# Mutating a minibinder against a Hymenobacter DUF4157 domain-containing protein

Target, the DUF4157 domain-containing protein: MTDAPLRTWVHSPLARIARLVLGGNARVAMVIGGTVHLSGASRAEFLADPEWVAHERVHLRQYREQGLLPFLYRYLAESARVGYYNNKYEVEAREEARRVVLAQRAGGGPTQP

Starting binder and first template: DPKRDYQEFYVLLKHLIALVAAAMEQGKYDEEAEKFVKKQFDRLIKLMKKAGMSTKGLTFENFIKAFKEAQ

Predicted complex (target, then binder):
């Protein structure tokens, strides 16, 4: 599957809710539907972190494949049962993000300022 | 491991926020949804305490109110 264009919303109200819980200086990115919601981090800061981007792209795919609410209910139920670390949706996101970063390094991936 | 405790809390928080927002937007935040969401919120509070984070002023009512104000 080819990478879809990333849509971002800087200063998202929903990401701001997450930031209020985390503390005022926290950086937040959340995938909701086809959009990455940002608070405390700029679009440029997010896009400069390939592992973070790859992680969130997996969640975008999971939303597309399963539907928004069905995925979220399944995710949270899975997390309650086995914890986040062994949650299969999170395992998939971590493994793909690691794979993308390793492939970039192996292919002479860009080191960009 | 402090990093894993924080990651567990953070990931739960993100998905819980997404669920509430999406359910409200689709008109599917009913009594059954709220019951499920409250159970997840209680788990979030427990995780925050385990990670050494303050939960002062963070109640389920305040959490949900923030979504209604964001609409």
């Amino acid at each position: 599957m080819t990478d879809a264009p990333l849509r971002t919303w800087v200063h998202s109200p929903l990401a701001r809710i997450a930031r209020l819980v985390l503390g005022g200086n926290a950086r937040v990115a959340m995938v909701i539907g086809g959009t990455v919601h940002l608070s405390g981090a700029s679009r440029a800061e997010f896009l400069a972190d390939p592992e973070w981007v790859a992680h969130e792209r997996v969640h975008l795919r999971q939303y597309r494949e399963q539907g928004l609410l069905p995925f979220l209910y399944r995710y949270l139920a899975e997390s309650a049962r086995v914890g986040y670390y062994n949650n299969k949706y999170e395992v998939e996101a971590r493994e793909e993000a690691r794979r993308v970063v390793l492939a970039q390094r192996a292919g002479g991936g860009p080191t960009q300022p | 491991d402090p990093k894993r405790d924080y990651q567990e809390f953070y990931v739960l928080l993100k998905h819980l926020i997404a669920l509430v927002a999406a359910a409200m937007e689709q008109g599917k935040y009913d009594e059954e949804a709220e019951k499920f969401v409250k159970k997840q919120f209680d788990r979030l509070i427990k995780l925050m305490k385990k990670a050494g984070m303050s939960t002062k002023g963070l109640t389920f009512e305040n959490f949900i109110k923030a979504f209604k104000e964001a609409q």

All structures and outcomes here are model predictions, untested by experiment.

## 1. A21M

Problem: Binder A21, in helix 1, touches target L14. What is the expected effect of A21M on binding?

Solution: Essentially none, so the template stays. Methionine meets target W9 and P13 instead of L14, and other contacts shift. The gains and losses may cancel.

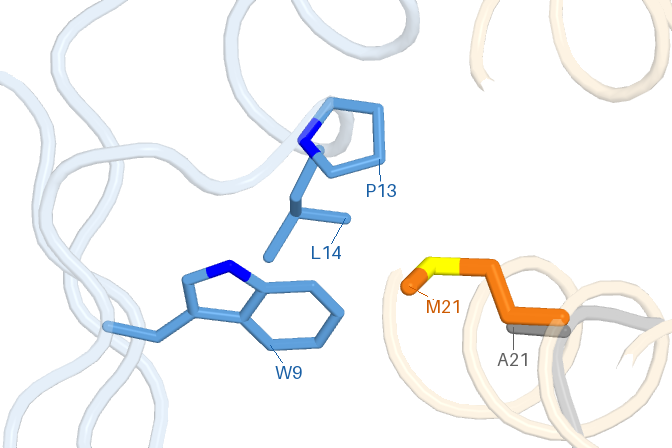
A21M near target W9, P13 and L14, with the old side chain gray, the new one orange and target residues blue. These views use one predicted model apiece and draw its polar contacts as dashes; the text follows the consensus of the predictions, so the two can differ.

## 2. Q7S

Problem: Binder Q7, in helix 1, lies against target Y84 and hydrogen-bonds to it. Would Q7S hurt the binder's grip?

Solution: No, predicted binding holds steady, and the template stays. Serine makes no lasting target contact, which suggests that glutamine's hydrogen bond adds little.

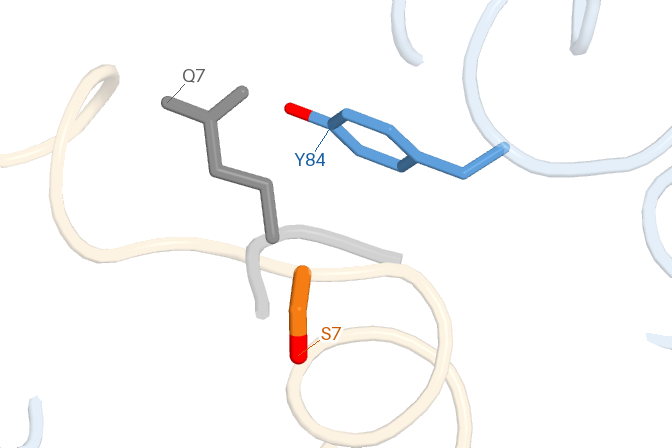
Q7S beside target Y84.

## 3. A22L

Problem: Binder A22, in helix 1, contacts target L68. What does A22L do to affinity?

Solution: It leaves predicted affinity about the same and is not kept. Leucine reaches target I32 as well as L68, but the extra nonpolar contact brings no evident benefit.

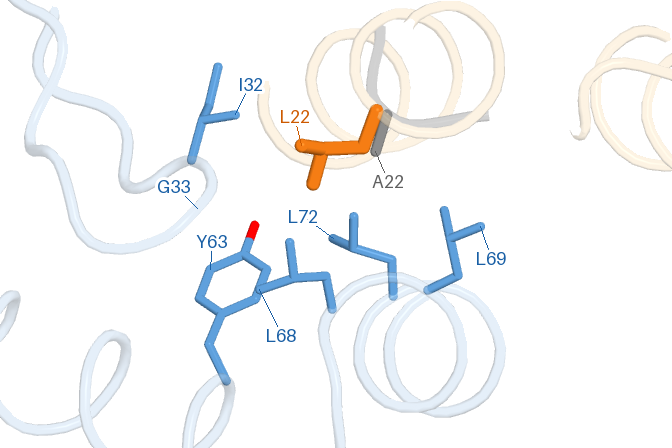
A22L among target I32, Y63, L68, L69 and L72.

## 4. E8P and A23S

Problem: In binder helix 1, E8 rests against target Y84 and A23 grazes target L69. Do E8P and A23S make the association less stable?

Solution: No, modelled stability is similar, and neither is kept. Proline retains the Y84 contact, while serine brushes target L69 and Y73. Proline often disrupts helices, but may be tolerated this early in one.

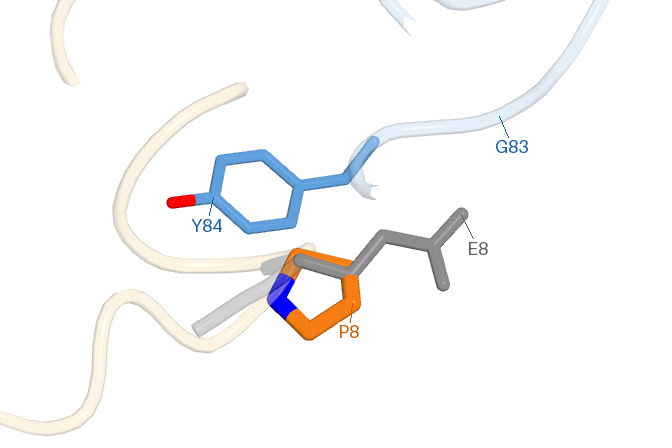
E8P beside target G83 and Y84.

## 5. R4I and L19Y

Problem: In binder helix 1, R4 has no lasting target contact, while L19 nestles against target L72, Y73 and L76. Are R4I and L19Y bad news for binding?

Solution: Yes, predicted binding weakens, so the template stays. Tyrosine keeps leucine's partners and adds target L69, while isoleucine stays out of contact. Elsewhere, binder V11 loses target Y75. The bulky ring may shift the fit, though this mutant cannot separate the two mutations.

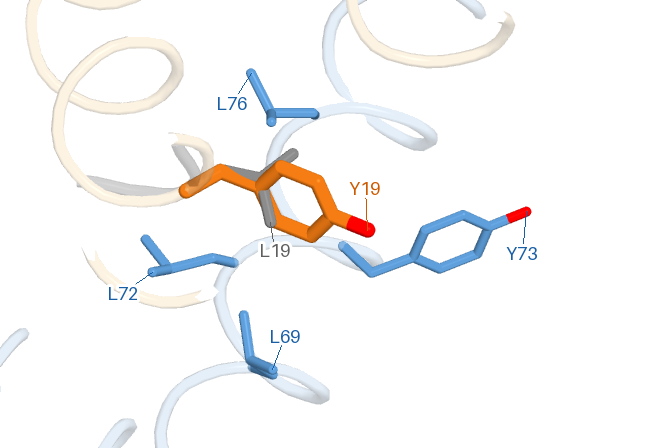
L19Y among target L69, L72, Y73 and L76.

## 6. R4M

Problem: Binder R4 makes no steady contact in the template. Is the R4M mutant a tighter or a looser binder?

Solution: Neither, as computed affinity roughly matches the template, which stays. Methionine reaches target Y85, apparently too peripheral a contact to matter.

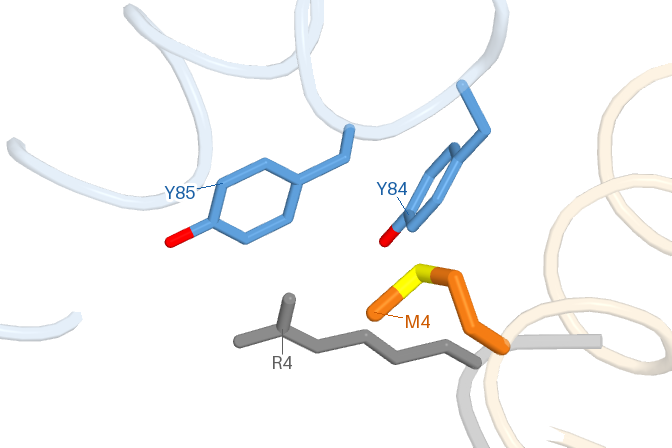
R4M near target Y84 and Y85.

## 7. E8D

Problem: Binder E8 leans on target Y84. How is E8D expected to affect binding?

Solution: It is expected to have little effect and is not kept. The shorter acid hydrogen-bonds to the backbone of Y84, but binder Y6 loses target L22 and binder V11 loses target Y75, perhaps offsetting the gain.

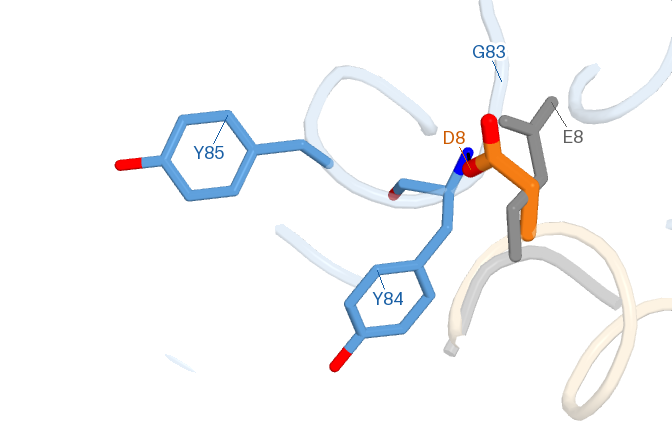
E8D beside target G83, Y84 and Y85.

## 8. Q7F

Problem: Binder Q7 touches and hydrogen-bonds to target Y84. Would Q7F loosen the grip?

Solution: No, binding is predicted to hold, and the template stays. Phenylalanine contacts Y84 without the hydrogen bond. Since serine fares similarly, this position seems undemanding.

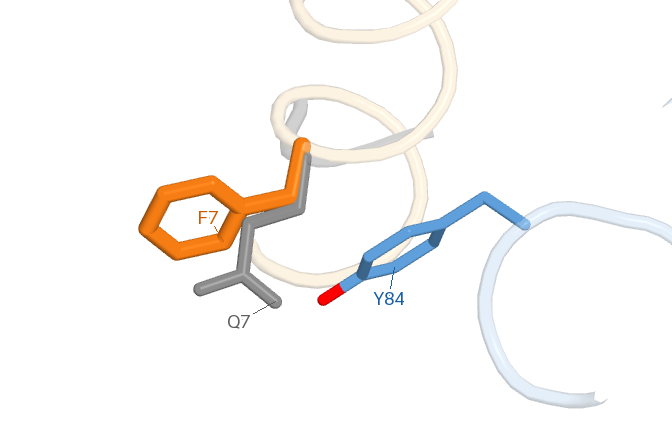
Q7F beside target Y84.

## 9. Y6I and K28R

Problem: Binder Y6, in helix 1, touches target L22, and binder K28, in a loop, touches target L69. What do Y6I and K28R do to affinity?

Solution: Computed affinity hardly moves, and neither is kept. Arginine preserves the positive charge and the L69 contact. Isoleucine lets go of the target, hinting that Y6's contact is dispensable.

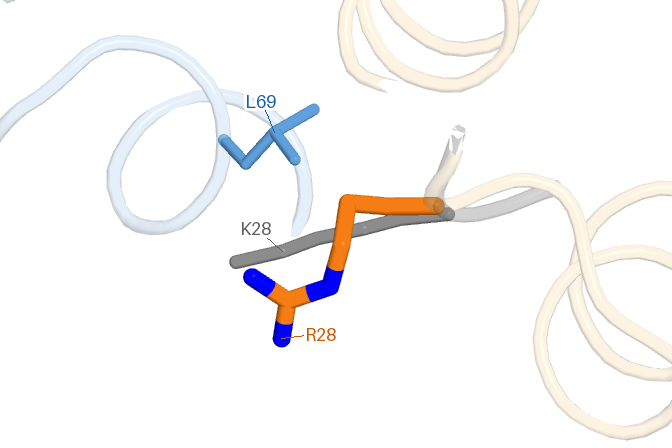
K28R beside target L69.

## 10. V11G

Problem: Binder V11, in helix 1, sits against target Y75 and Y84. Does V11G destabilize the association?

Solution: No, the modelled association becomes more stable, and this mutant becomes the template. Glycine only grazes those tyrosines. No new contact explains the gain, but branched valine may crowd the rings.

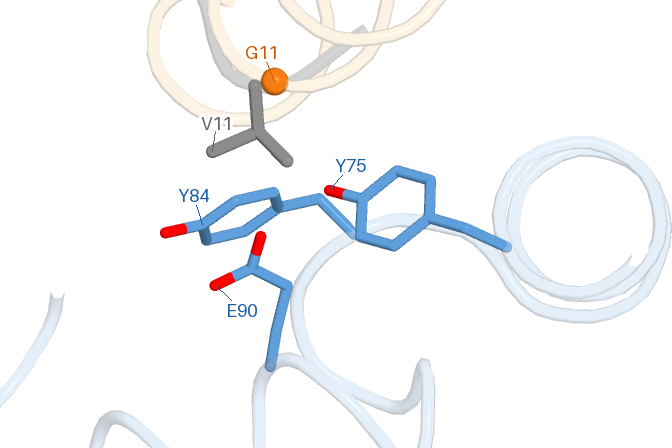
V11G near target Y75, Y84 and E90.

## 11. Y10K

Problem: Binder Y10, in helix 1, contacts target L22. Is Y10K bad news for binding?

Solution: No, it is predicted to be good news, and Y10K joins V11G in the template. Lysine also touches L22, so the contacts leave the gain unexplained. Its flexible stem may cover the leucine while its charged tip stays in water.

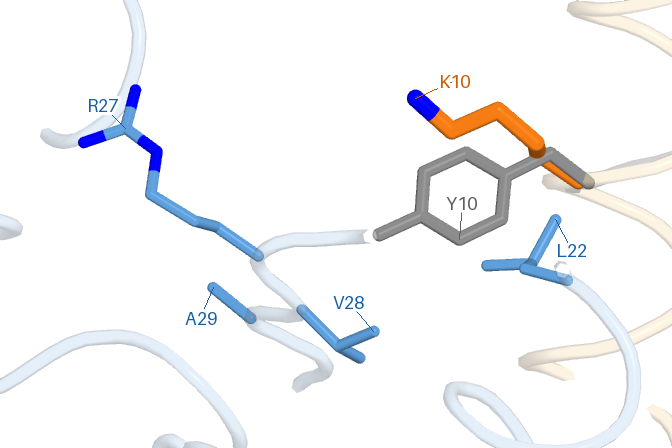
Y10K near target L22, R27, V28 and A29.

## 12. H15A and I17M

Problem: In binder helix 1, H15 touches target L72, Y75 and L76, and in this template hydrogen-bonds to Y75. Binder I17 meets target L14, I17, A18 and M30. Is the H15A/I17M mutant tighter or looser?

Solution: It is predicted to be looser, so the template stays. Alanine loses L72 and the hydrogen bond, and methionine loses target M30. Either mutation could leave the middle of the interface less well filled.

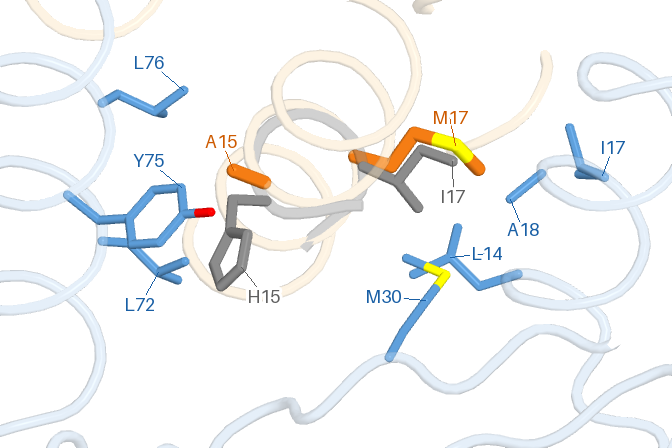
H15A and I17M with target L14, I17, A18, M30, L72, Y75 and L76.

## 13. A70V

Problem: Binder A70, in helix 3, just brushes target P13. What effect on binding is expected from A70V?

Solution: Little or none, and it is not kept. Valine makes fuller contact with P13, but probably buries too little extra surface to help.

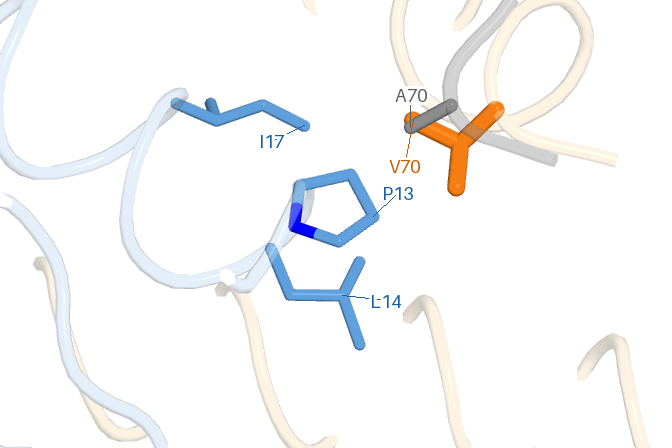
A70V near target P13, L14 and I17.

## 14. H15V

Problem: Binder H15 lies against target L72, Y75 and L76, with a hydrogen bond to Y75. Would H15V hurt the grip?

Solution: Yes, predicted binding weakens, so histidine stays. Like alanine, valine keeps Y75 and L76 but loses L72 and the hydrogen bond. This single mutation suggests that histidine's reach, its polar ring or both matter here.

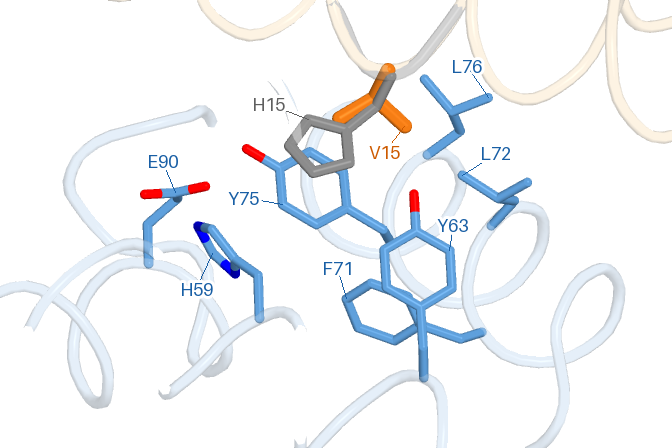
H15V near target Y63, L72, Y75, L76 and E90.

## 15. A22E and A66G

Problem: Binder A22 touches target L68, and binder A66, in helix 3, touches target I17. What do A22E and A66G do to affinity?

Solution: They reduce predicted affinity and are not kept. Glutamate lies against target L68 and L69, while glycine loses its hold on the target. A charge beside leucines could be costly, as could glycine's missing methyl group and weak helix preference. Neither mutation can be singled out.

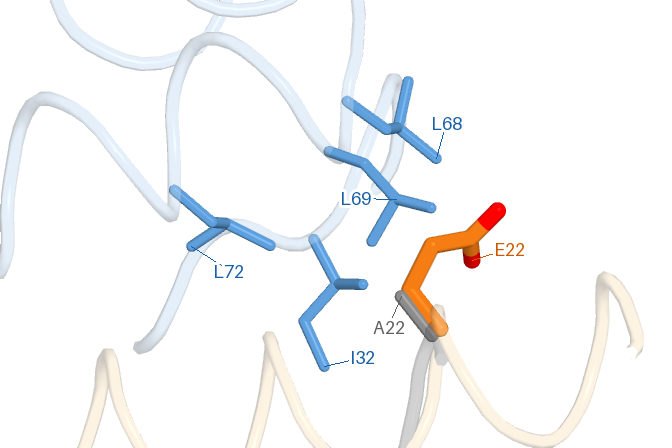
A22E among target I32, L68, L69 and L72.

## 16. F9I and F67V

Problem: Binder F9, in helix 1, contacts target V21 and L22, and binder F67, in helix 3, contacts target L14 and I17. Do F9I and F67V make the association less stable?

Solution: No, computed stability rises, and both enter the template. Isoleucine only skims L22, and valine retains target I17. Meanwhile binder M53 reaches L22, and binder A70 settles against target P13 and L14. Smaller side chains may let their neighbors approach, though each mutation's share is unknown.

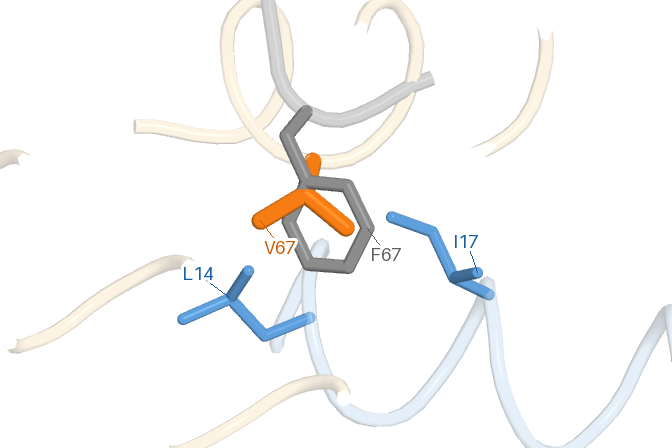
F67V beside target L14 and I17.

## 17. R4W and L19M

Problem: Binder R4 now touches target Y85, and binder L19 meets target L72, Y73 and L76. Are R4W and L19M bad news for binding?

Solution: The prediction is neither good nor bad, so the template stays. Tryptophan spans target Y84 and Y85. Methionine keeps leucine's partners, plausibly because it is also nonpolar and similar in size.

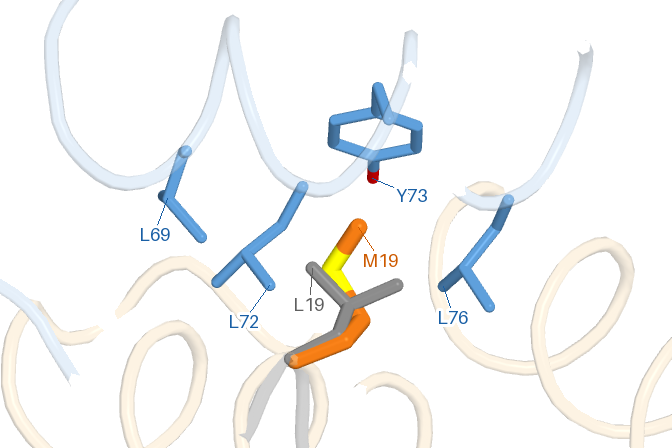
L19M among target L69, L72, Y73 and L76.

## 18. R4E

Problem: Binder R4 rests against target Y85. Is the R4E mutant tighter or looser than the template?

Solution: Neither, as predicted affinity is about equal, and arginine stays. Glutamate has no lasting target contact, so neither the positive charge nor the Y85 contact seems important.

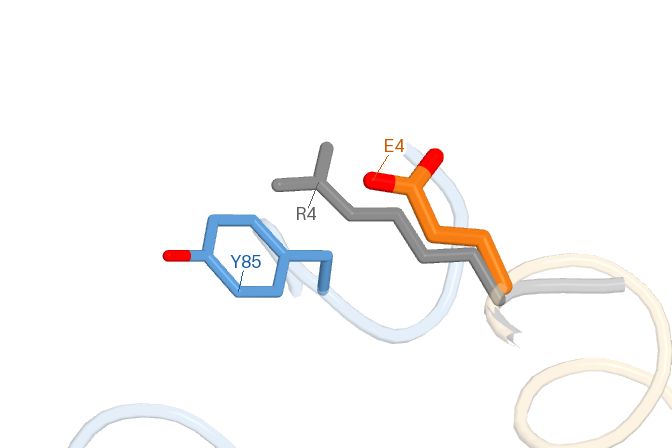
R4E near target Y85.

## What this target wants from a binder

The best design in the series carries F9I, Y10K, V11G and F67V, and is predicted to bind far better than the start.

Its sequence: DPKRDYQEIKGLLKHLIALVAAAMEQGKYDEEAEKFVKKQFDRLIKLMKKAGMSTKGLTFENFIKAVKEAQ

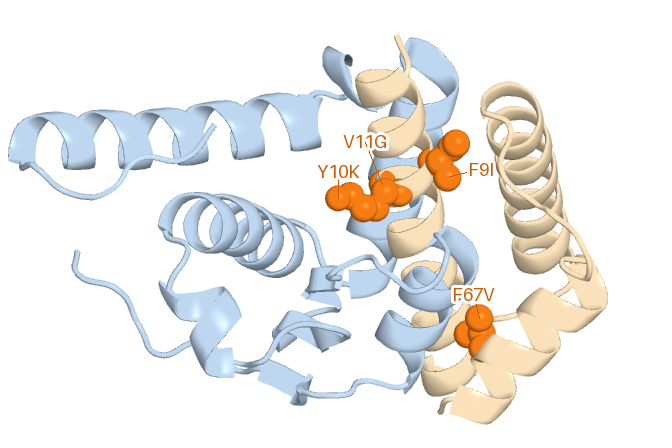
The final complex, with the target pale blue, the binder pale orange and the side chains that differ from the start as orange spheres.

Binder helix 1 carries most of this confidently modelled interface. Its nonpolar L13 and I17 cover target L14, I17, A18, V21, L22 and M30, while its H15, A18 and L19 meet target I32, L72, Y73, Y75 and L76. Binder F36, M48, M53, L58, A66, V67 and A70 extend the nonpolar surface. Binder K14 hydrogen-bonds to the backbone of target A29, and binder R43 to target S79, though no mutant tests either.

On the binder, the predictions favor glycine over valine at 11, lysine over tyrosine at 10, histidine at 15, and smaller aliphatic residues over phenylalanine at 9 and 67 taken together. They accept leucine or methionine at 19, alanine or leucine at 22, and varied side chains at 4, 7 and 8, where added contacts bring little.

They disfavor short nonpolar replacements for H15. Tyrosine at 19, methionine at 17, glutamate at 22 and glycine at 66 also deserve caution, although each appears only in a double mutant. Overall, the predictions favor a close-fitting, largely nonpolar face without excess bulk.